# Antibody Fv design against a Mucilaginibacter DUF892 family protein

Target, a DUF892 family protein from Mucilaginibacter (residues unprefixed): MTFYTQFSGYLNQLYCAESHLVERLSEICTHPDFEDSRSLIDNFYQNAEGRCSVLESIYALTDLDYSFMCCKDLIGFMENAFDNILNTRDNIIERNLALLYYLNITNAVAVSSLKSIELLMTGLNDDRIINLLNIYQSENKTDLHLSLLCEQIRSHQGLVSVKTT

Starting Fv (heavy chain H: and light chain L:, each numbered sequentially): VH: EVQLVESGGGLVQPGGSLRLSCAASGFEKPLNAVHWVRQAPGKGLEWVASINTDLDDISYADSVKGRFTISADTSKNTAYLQMNSLRAEDTAVYYCARPEFVPGPSSGDILAYWGQGTLVTVSS VL: DIQMTQSPSSLSASVGDRVTITCRASQSISYYLAWYQQKPGKAPKLLIYSASTLQSGVPSRFSGSRSGTDFTLTISSLQPEDFATYYCQQYYDYPFTFGQGTKVEIK

Predicted structure:
Amino acid sequence: MTFYTQFSGYLNQLYCAESHLVERLSEICTHPDFEDSRSLIDNFYQNAEGRCSVLESIYALTDLDYSFMCCKDLIGFMENAFDNILNTRDNIIERNLALLYYLNITNAVAVSSLKSIELLMTGLNDDRIINLLNIYQSENKTDLHLSLLCEQIRSHQGLVSVKTT
Amino acid sequence: EVQLVESGGGLVQPGGSLRLSCAASGFEKPLNAVHWVRQAPGKGLEWVASINTDLDDISYADSVKGRFTISADTSKNTAYLQMNSLRAEDTAVYYCARPEFVPGPSSGDILAYWGQGTLVTVSS
Amino acid sequence: DIQMTQSPSSLSASVGDRVTITCRASQSISYYLAWYQQKPGKAPKLLIYSASTLQSGVPSRFSGSRSGTDFTLTISSLQPEDFATYYCQQYYDYPFTFGQGTKVEIK
């Protein structure tokens, strides 16, 4: 029971972070103010949506229930980070730094939650859940997409620096 | 057809006890989460308690804390509200409700499914 | 505890009228606001969740909006079956709390 409850709790945290990411990226991926980064935002969105779909399959297999009340503090933190993206959207450099911060914190929550889940899985004997978690990890392109966003931000800063000289 | 059915209401004297049941049927998932909401005669709605058994999350309104105990037996697809030390102000129709969990940061625990209610009357 | 202040307490309107009910939260609750309809002797029925998302099976004449901590339920063209009491509810933090209700009477 204790391991099953702990597994459920960390799975809830992981799903919370990924669901928040999917919804918030879907709000900006077609927005005119984000045209300069639309392709990259769409890559983050499509990858996150795929990861959420895999987690939903785990919920379907286990008959577990989830609750955003059990991750309310996390959601509040992520909402504040996302609001900063919207508050700075008039300045591409500041906005893209805020976007990078938001994506990094959501990824850190997902990575940390998954590490705990993986330790708990050695006590659960269900190969179907293990296979779905492996698919979740193997389909995750977040590090690649974060690198591309970092390169885009450096390019914008370089252009500003060149103009002052 | 999905359905929630409350039972166990009735007339009881102050200081007495009752146990309410909420039986679920027709749902694809076991009853892992339930809320109790009450309504005094001619009054508004008051949230009483909630449980999510998968996450070990139990919460109570201050007005019932220490007197009421919420529980669920997923093998019987039934939730319970044990009400002790009943007072006149506990007189109400008691509804059970099942949350629907919809993905997204603004969805939360919405009360999409409700039973018909069961009347509890606390009077001398 | 988050207080939900609902107004008006009651109103009378004719079929076809536009009806607006307001609800104010005592603190930020983000989009965690639901609207319920309750007819006499019946359980509440969920109309709107996430402040503005219409529940499946609810007529499109119902809508919800948010401005900061102020929330609005609108019935664009009141029908005879809309005679009921309406409640807002926050589900941002425990304890979940309801407004006191708005009774809608049809003239």

All structures here are predicted, and the binding outcomes are computed from them rather than measured.

1. With H:G104S, predicted affinity is far lower than for the starting design, which remains the incumbent. H:Gly104, in CDR-H3, only grazes the target's Ser19 and Glu23, and the serine variant cannot be placed on the target with confidence. Such light contact does not explain the loss; the loop may need glycine's flexibility or small size.

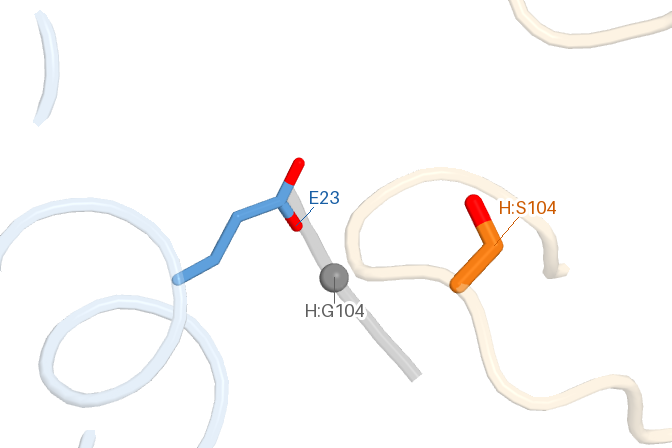
H:G104S laid onto the earlier design's pose near Glu23, with the old residue in gray, the new one in orange and the target in blue. Here and below, any dashes link polar atoms that lie close in one sampled model; the discussion ignores those that don't recur across predictions.

2. L:Y32R is computed to be favorable and gives a new incumbent. In CDR-L1, L:Tyr32 has no consistent contact with the target, whereas L:Arg32 rests against Phe68. Arginine is long and ends in a flat, charged group that suits an aromatic ring, which plausibly accounts for the gain.

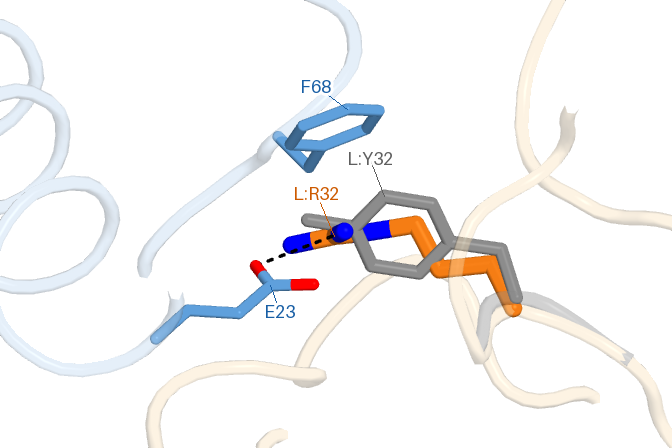
L:Y32R near the target's Glu23 and Phe68, with the old binder laid onto the new pose.

3. H:N32D + L:D93A is predicted to bind far worse and is dropped. In the incumbent, H:Asn32 of CDR-H1 hydrogen-bonds to the backbone of Asp63, and L:Asp93 of CDR-L3 lies against Lys72. The variant has no reliable binding mode. An added negative charge near Asp63 and a lost one beside Lys72 could each hurt, but this round cannot separate them.

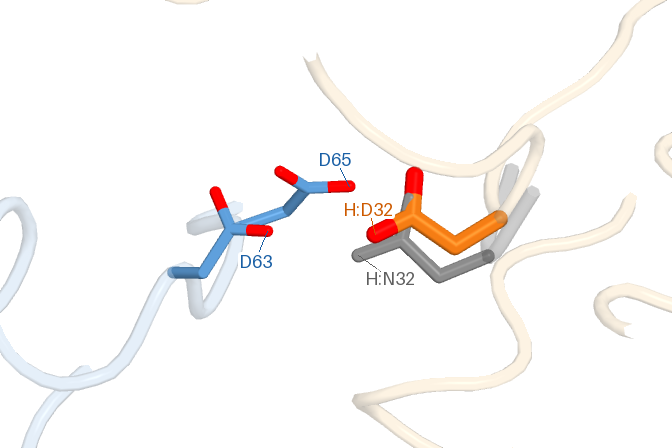
H:N32D beside the target's Asp63 and Asp65.

4. The predicted effect of H:P30S + H:D54S is positive, and both mutations carry forward. H:Pro30 in CDR-H1 simply leans on Asp63, while serine hydrogen-bonds to that loop residue through backbone and side chain, offering donors that proline lacks. In CDR-H2, H:Ser54 trades the aspartate's packing against Leu64 for a backbone hydrogen bond to Ser8. H:Lys29 also gains bonds to the backbone of Tyr59 and Thr62, and H:Phe101 reaches Glu56. The richer polar network probably helps, though the credit belongs to the pair.

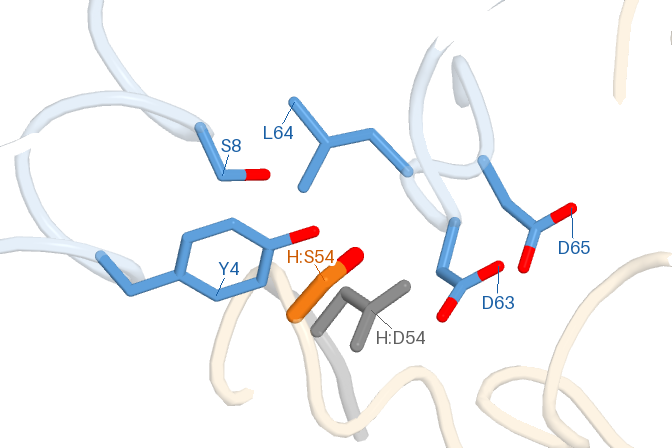
H:D54S among the target's Tyr4, Ser8, Asp63, Leu64 and Asp65.

5. H:D57W leaves predicted affinity about the same, so the incumbent stands. Aspartate and tryptophan alike sit against Cys70 from this CDR-H2 position. Elsewhere, the backbone of L:Tyr92 gains a hydrogen bond to Lys72, while H:Leu55 loses contact with Ser67. The site seems to accept a large ring without rewarding it.

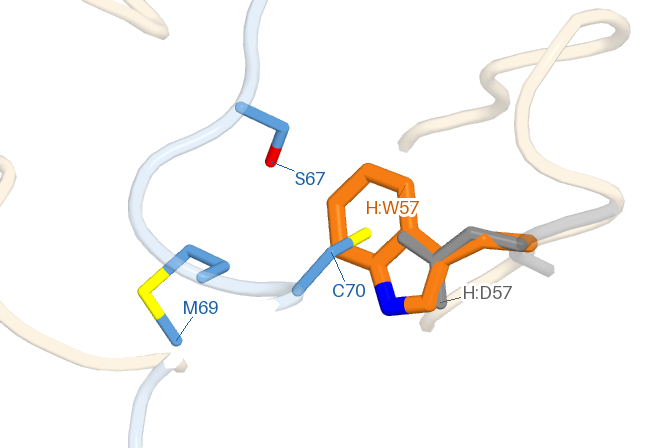
H:D57W next to the target's Ser67, Met69 and Cys70.

6. H:E28D + H:D109L is computed to be strongly unfavorable and is not kept. H:Glu28 in CDR-H1 merely brushes Asp63. H:Asp109 in CDR-H3 is more engaged, nestling against Ser67 and hydrogen-bonding to it and to the backbone of Phe68. Leucine's side chain cannot make those bonds, so it is the likelier cause, but the mutations come together and the variant's placement is too uncertain to inspect.

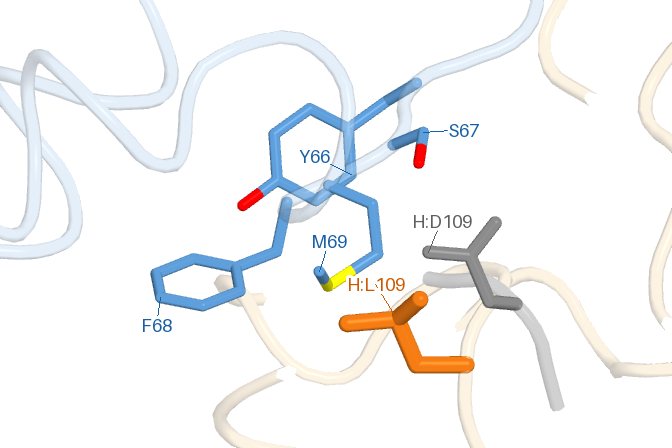
H:D109L alongside the target's Tyr66, Ser67, Phe68 and Met69.

7. For L:F96L the predicted effect is neutral, and the incumbent keeps phenylalanine. Either side chain meets Met69 from CDR-L3, suggesting that a nonpolar surface suffices without a ring. H:Asp109 picks up packing with Met69 and a bond to its backbone. Against that, H:Phe101 and H:Gly104 let go of Tyr15, and L:Tyr92 loses Phe68.

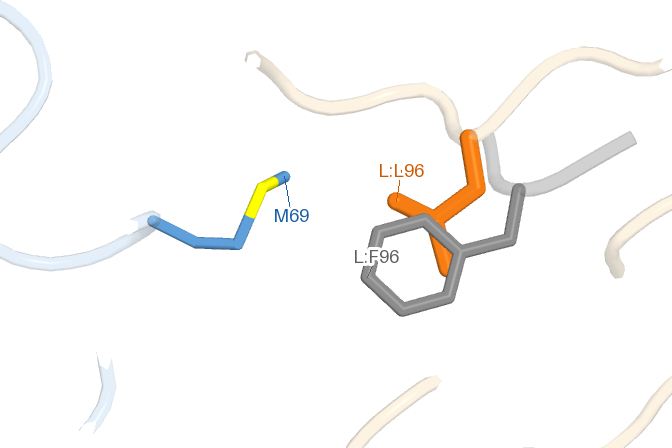
L:F96L and the target's Met69.

8. L:Y94F is predicted to bind about as well as the incumbent and is not adopted. This CDR-L3 ring lies against Met69 with or without its hydroxyl, so the hydroxyl appears dispensable. The backbone hydrogen bond from H:Gly104 to Glu56 disappears at no evident cost.

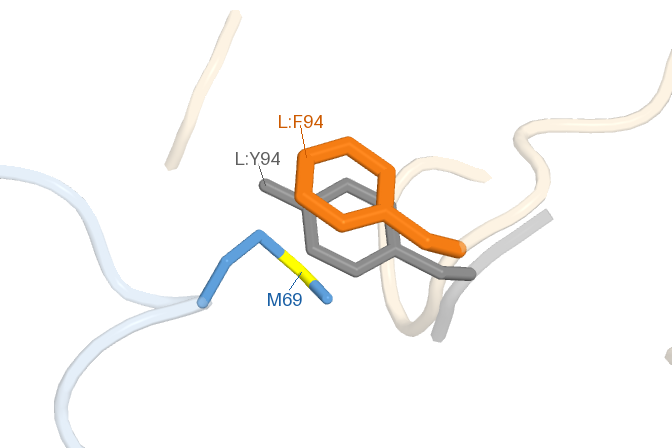
L:Y94F beside the target's Met69.

9. Under H:K29A + H:L55N, predicted affinity is much lower, and the incumbent stays. H:Lys29 in CDR-H1 hydrogen-bonds to the backbone of Tyr59, Thr62 and Leu64 and runs along Asp63, where a target helix gives way to a loop. H:Leu55 in CDR-H2 fits among Ser8, Asn12, Ser67 and Cys70. No trustworthy complex emerges for the variant. Alanine lacks lysine's reach and amino group, and asparagine makes a nonpolar packing residue polar; either change could be responsible.

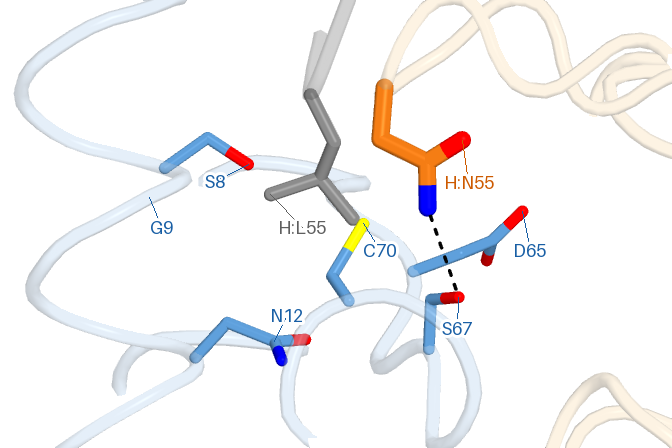
H:L55N with the target's Ser8, Gly9, Asn12, Asp65, Ser67 and Cys70.

10. H:G104F + H:D109G has a large negative predicted effect and is discarded. By now the backbone of H:Gly104 hydrogen-bonds to Tyr15 and Glu56, while H:Asp109 still holds Ser67 and Phe68. The prediction does not settle on an arrangement for the variant. A bulky ring may crowd or distort CDR-H3 where even serine fares badly, and glycine removes the carboxylate of H:Asp109. Their separate costs are unknown.

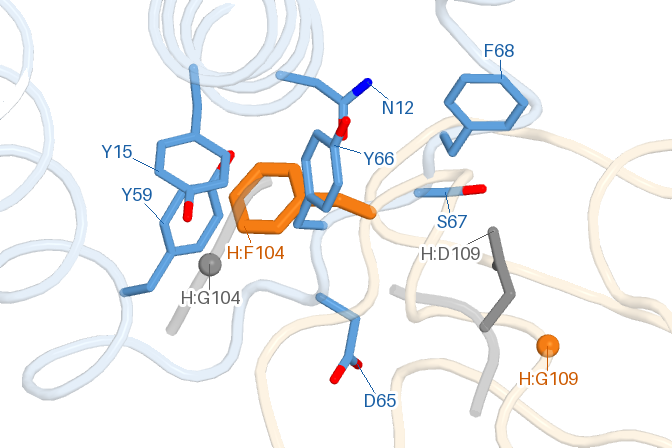
H:G104F + H:D109G laid onto the earlier design's pose, near target residues including Tyr15, Tyr59, Tyr66, Ser67 and Phe68.

11. H:F101L + H:D109S is predicted to bind worse, so neither CDR-H3 mutation carries forward. H:Phe101 spans Tyr15, Glu56, Tyr59 and Tyr66, of which the smaller leucine keeps only Tyr59 and Tyr66. H:Ser109 lacks the aspartate's hydrogen bonds and just skims Phe68 and Met69. H:Gly104 also loses its bond to Glu56. A new salt bridge from H:Lys29 to Asp65, and packing of H:Asn32 against Asp63, apparently fail to compensate.

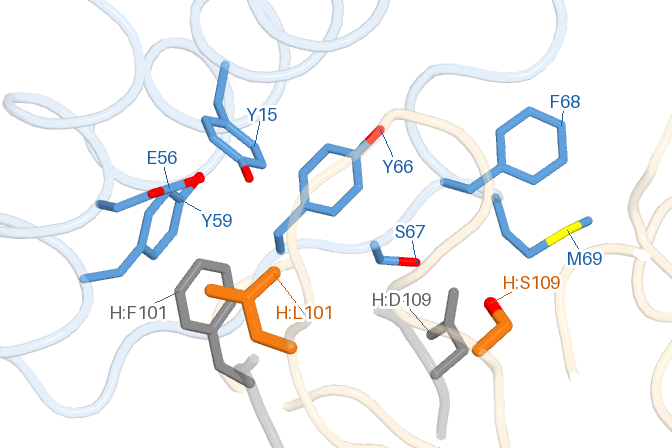
H:F101L + H:D109S with the target's Tyr15, Glu56, Tyr59 and Tyr66 through Met69.

12. With H:P105F + H:S107G, predicted affinity is higher, and the variant becomes the incumbent. In CDR-H3, H:Pro105 contacts Ser19 and Glu23 on a target helix. Phenylalanine keeps these, extends to His20, Phe68 and Ile75, and hydrogen-bonds to Tyr66 through its backbone. H:Ser107 scarcely reaches Tyr66, and glycine there has no lasting contact. Bonds from H:Lys29 to Leu64 and from H:Gly104 to Glu56 are lost. Covering more nonpolar surface is the likely benefit, although the glycine may help by letting the loop adjust.

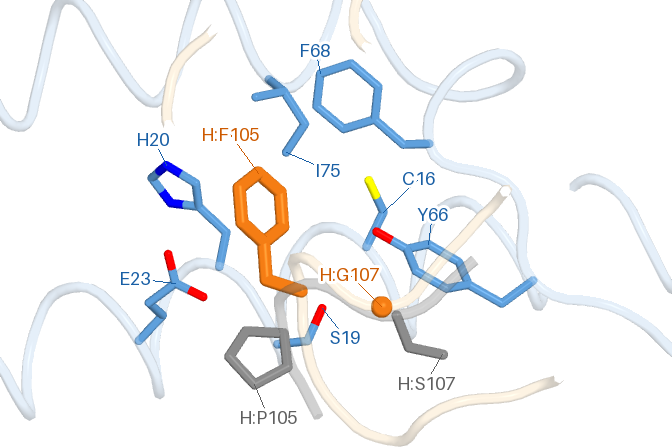
H:P105F + H:S107G near the target's Cys16, Ser19, His20, Glu23, Tyr66, Phe68 and Ile75.

13. H:A33V is computed to be neutral, leaving the incumbent in place. Valine turns the faint contact of this CDR-H1 alanine with Asp65 into packing. H:Asn32 and H:Ser54 gain hydrogen bonds to Asp65, and H:Lys29 regains its bond to Leu64. However, H:Lys29 and H:Ser30 stop packing against Asp63, and H:Phe105 loses its bond to Tyr66. The changes seem to cancel.

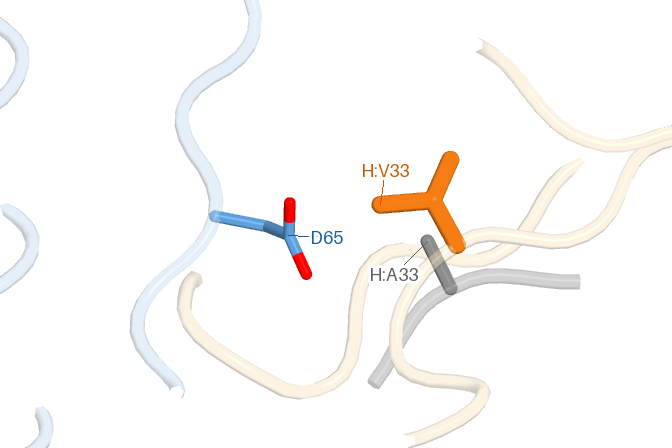
H:A33V next to the target's Asp65.

14. H:T53Y is predicted to bind better and is kept. H:Thr53 in CDR-H2 is in marginal contact with Thr5, and tyrosine finds no steady partner, so direct contacts do not explain the gain. H:Asn32 switches its hydrogen bond from Asp63 to Asp65, the backbone of H:Ala33 bonds to Asp65, and H:Lys29 recovers Leu64. Meanwhile H:Phe101 leaves Tyr66, and H:Ser106 loses a bond to Glu23. The tyrosine may act indirectly by reshaping neighboring loops.

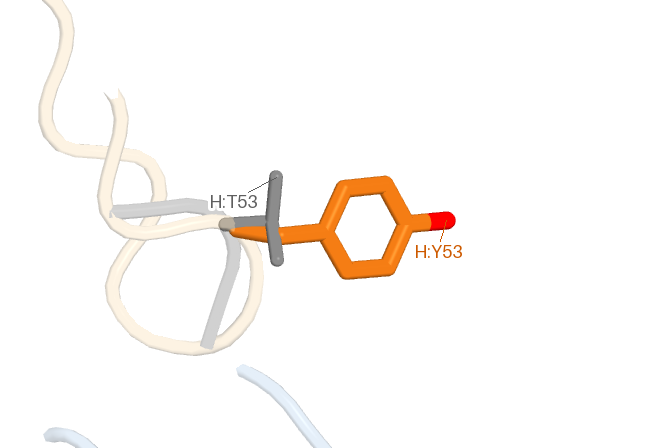
H:T53Y, with no target residue close enough to be drawn.

The best design overall combines L:Y32R + H:P30S + H:D54S + H:P105F + H:S107G + H:T53Y. It is predicted to bind far better than the start, and its interface is modelled with confidence.

Final Fv: VH: EVQLVESGGGLVQPGGSLRLSCAASGFEKSLNAVHWVRQAPGKGLEWVASINYSLDDISYADSVKGRFTISADTSKNTAYLQMNSLRAEDTAVYYCARPEFVPGFSGGDILAYWGQGTLVTVSS VL: DIQMTQSPSSLSASVGDRVTITCRASQSISYRLAWYQQKPGKAPKLLIYSASTLQSGVPSRFSGSRSGTDFTLTISSLQPEDFATYYCQQYYDYPFTFGQGTKVEIK

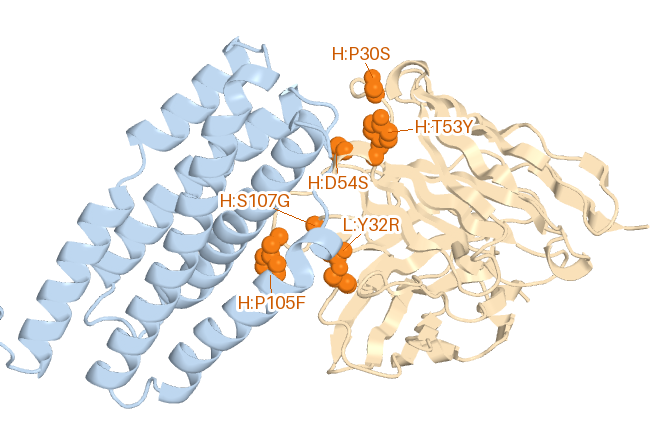
The whole final complex, with the target in pale blue, the binder in pale orange and the side chains that differ from the start as orange spheres.

Against this target, the predictions favor hydrogen bonding along the stretch from Tyr59 to Phe68, much of it to backbone. That means a long donor at H:Lys29, small neutral polar side chains at H:Ser30 and H:Asn32 facing Asp63 and Asp65, and a carboxylate at H:Asp109 for Ser67 and Phe68. H:Asn52 and the backbone of H:Ala33 also engage Asp65, and the acidic L:Asp93 pairs with Lys72.

Around these bonds, they favor broad packing: rings at H:Phe101 for Tyr15 and Tyr59 and at H:Phe105 for His20, Phe68 and Ile75, a nonpolar H:Leu55 between Ser8 and Cys70, and L:Arg32 against Phe68. Met69 accepts more than one hydrophobic partner at L:Tyr94 and L:Phe96. H:Tyr53 is preferred to threonine despite lacking steady contact, while extra bulk at H:Ala33 or H:Asp57 brings no predicted gain.

The clearest thing to avoid is a side chain at H:Gly104, where serine alone carries a large predicted penalty. The predictions also disfavor every variant that replaces H:Asp109, H:Lys29, H:Leu55, H:Asn32 or L:Asp93, so these are best retained, although the evidence for each comes only from paired mutations.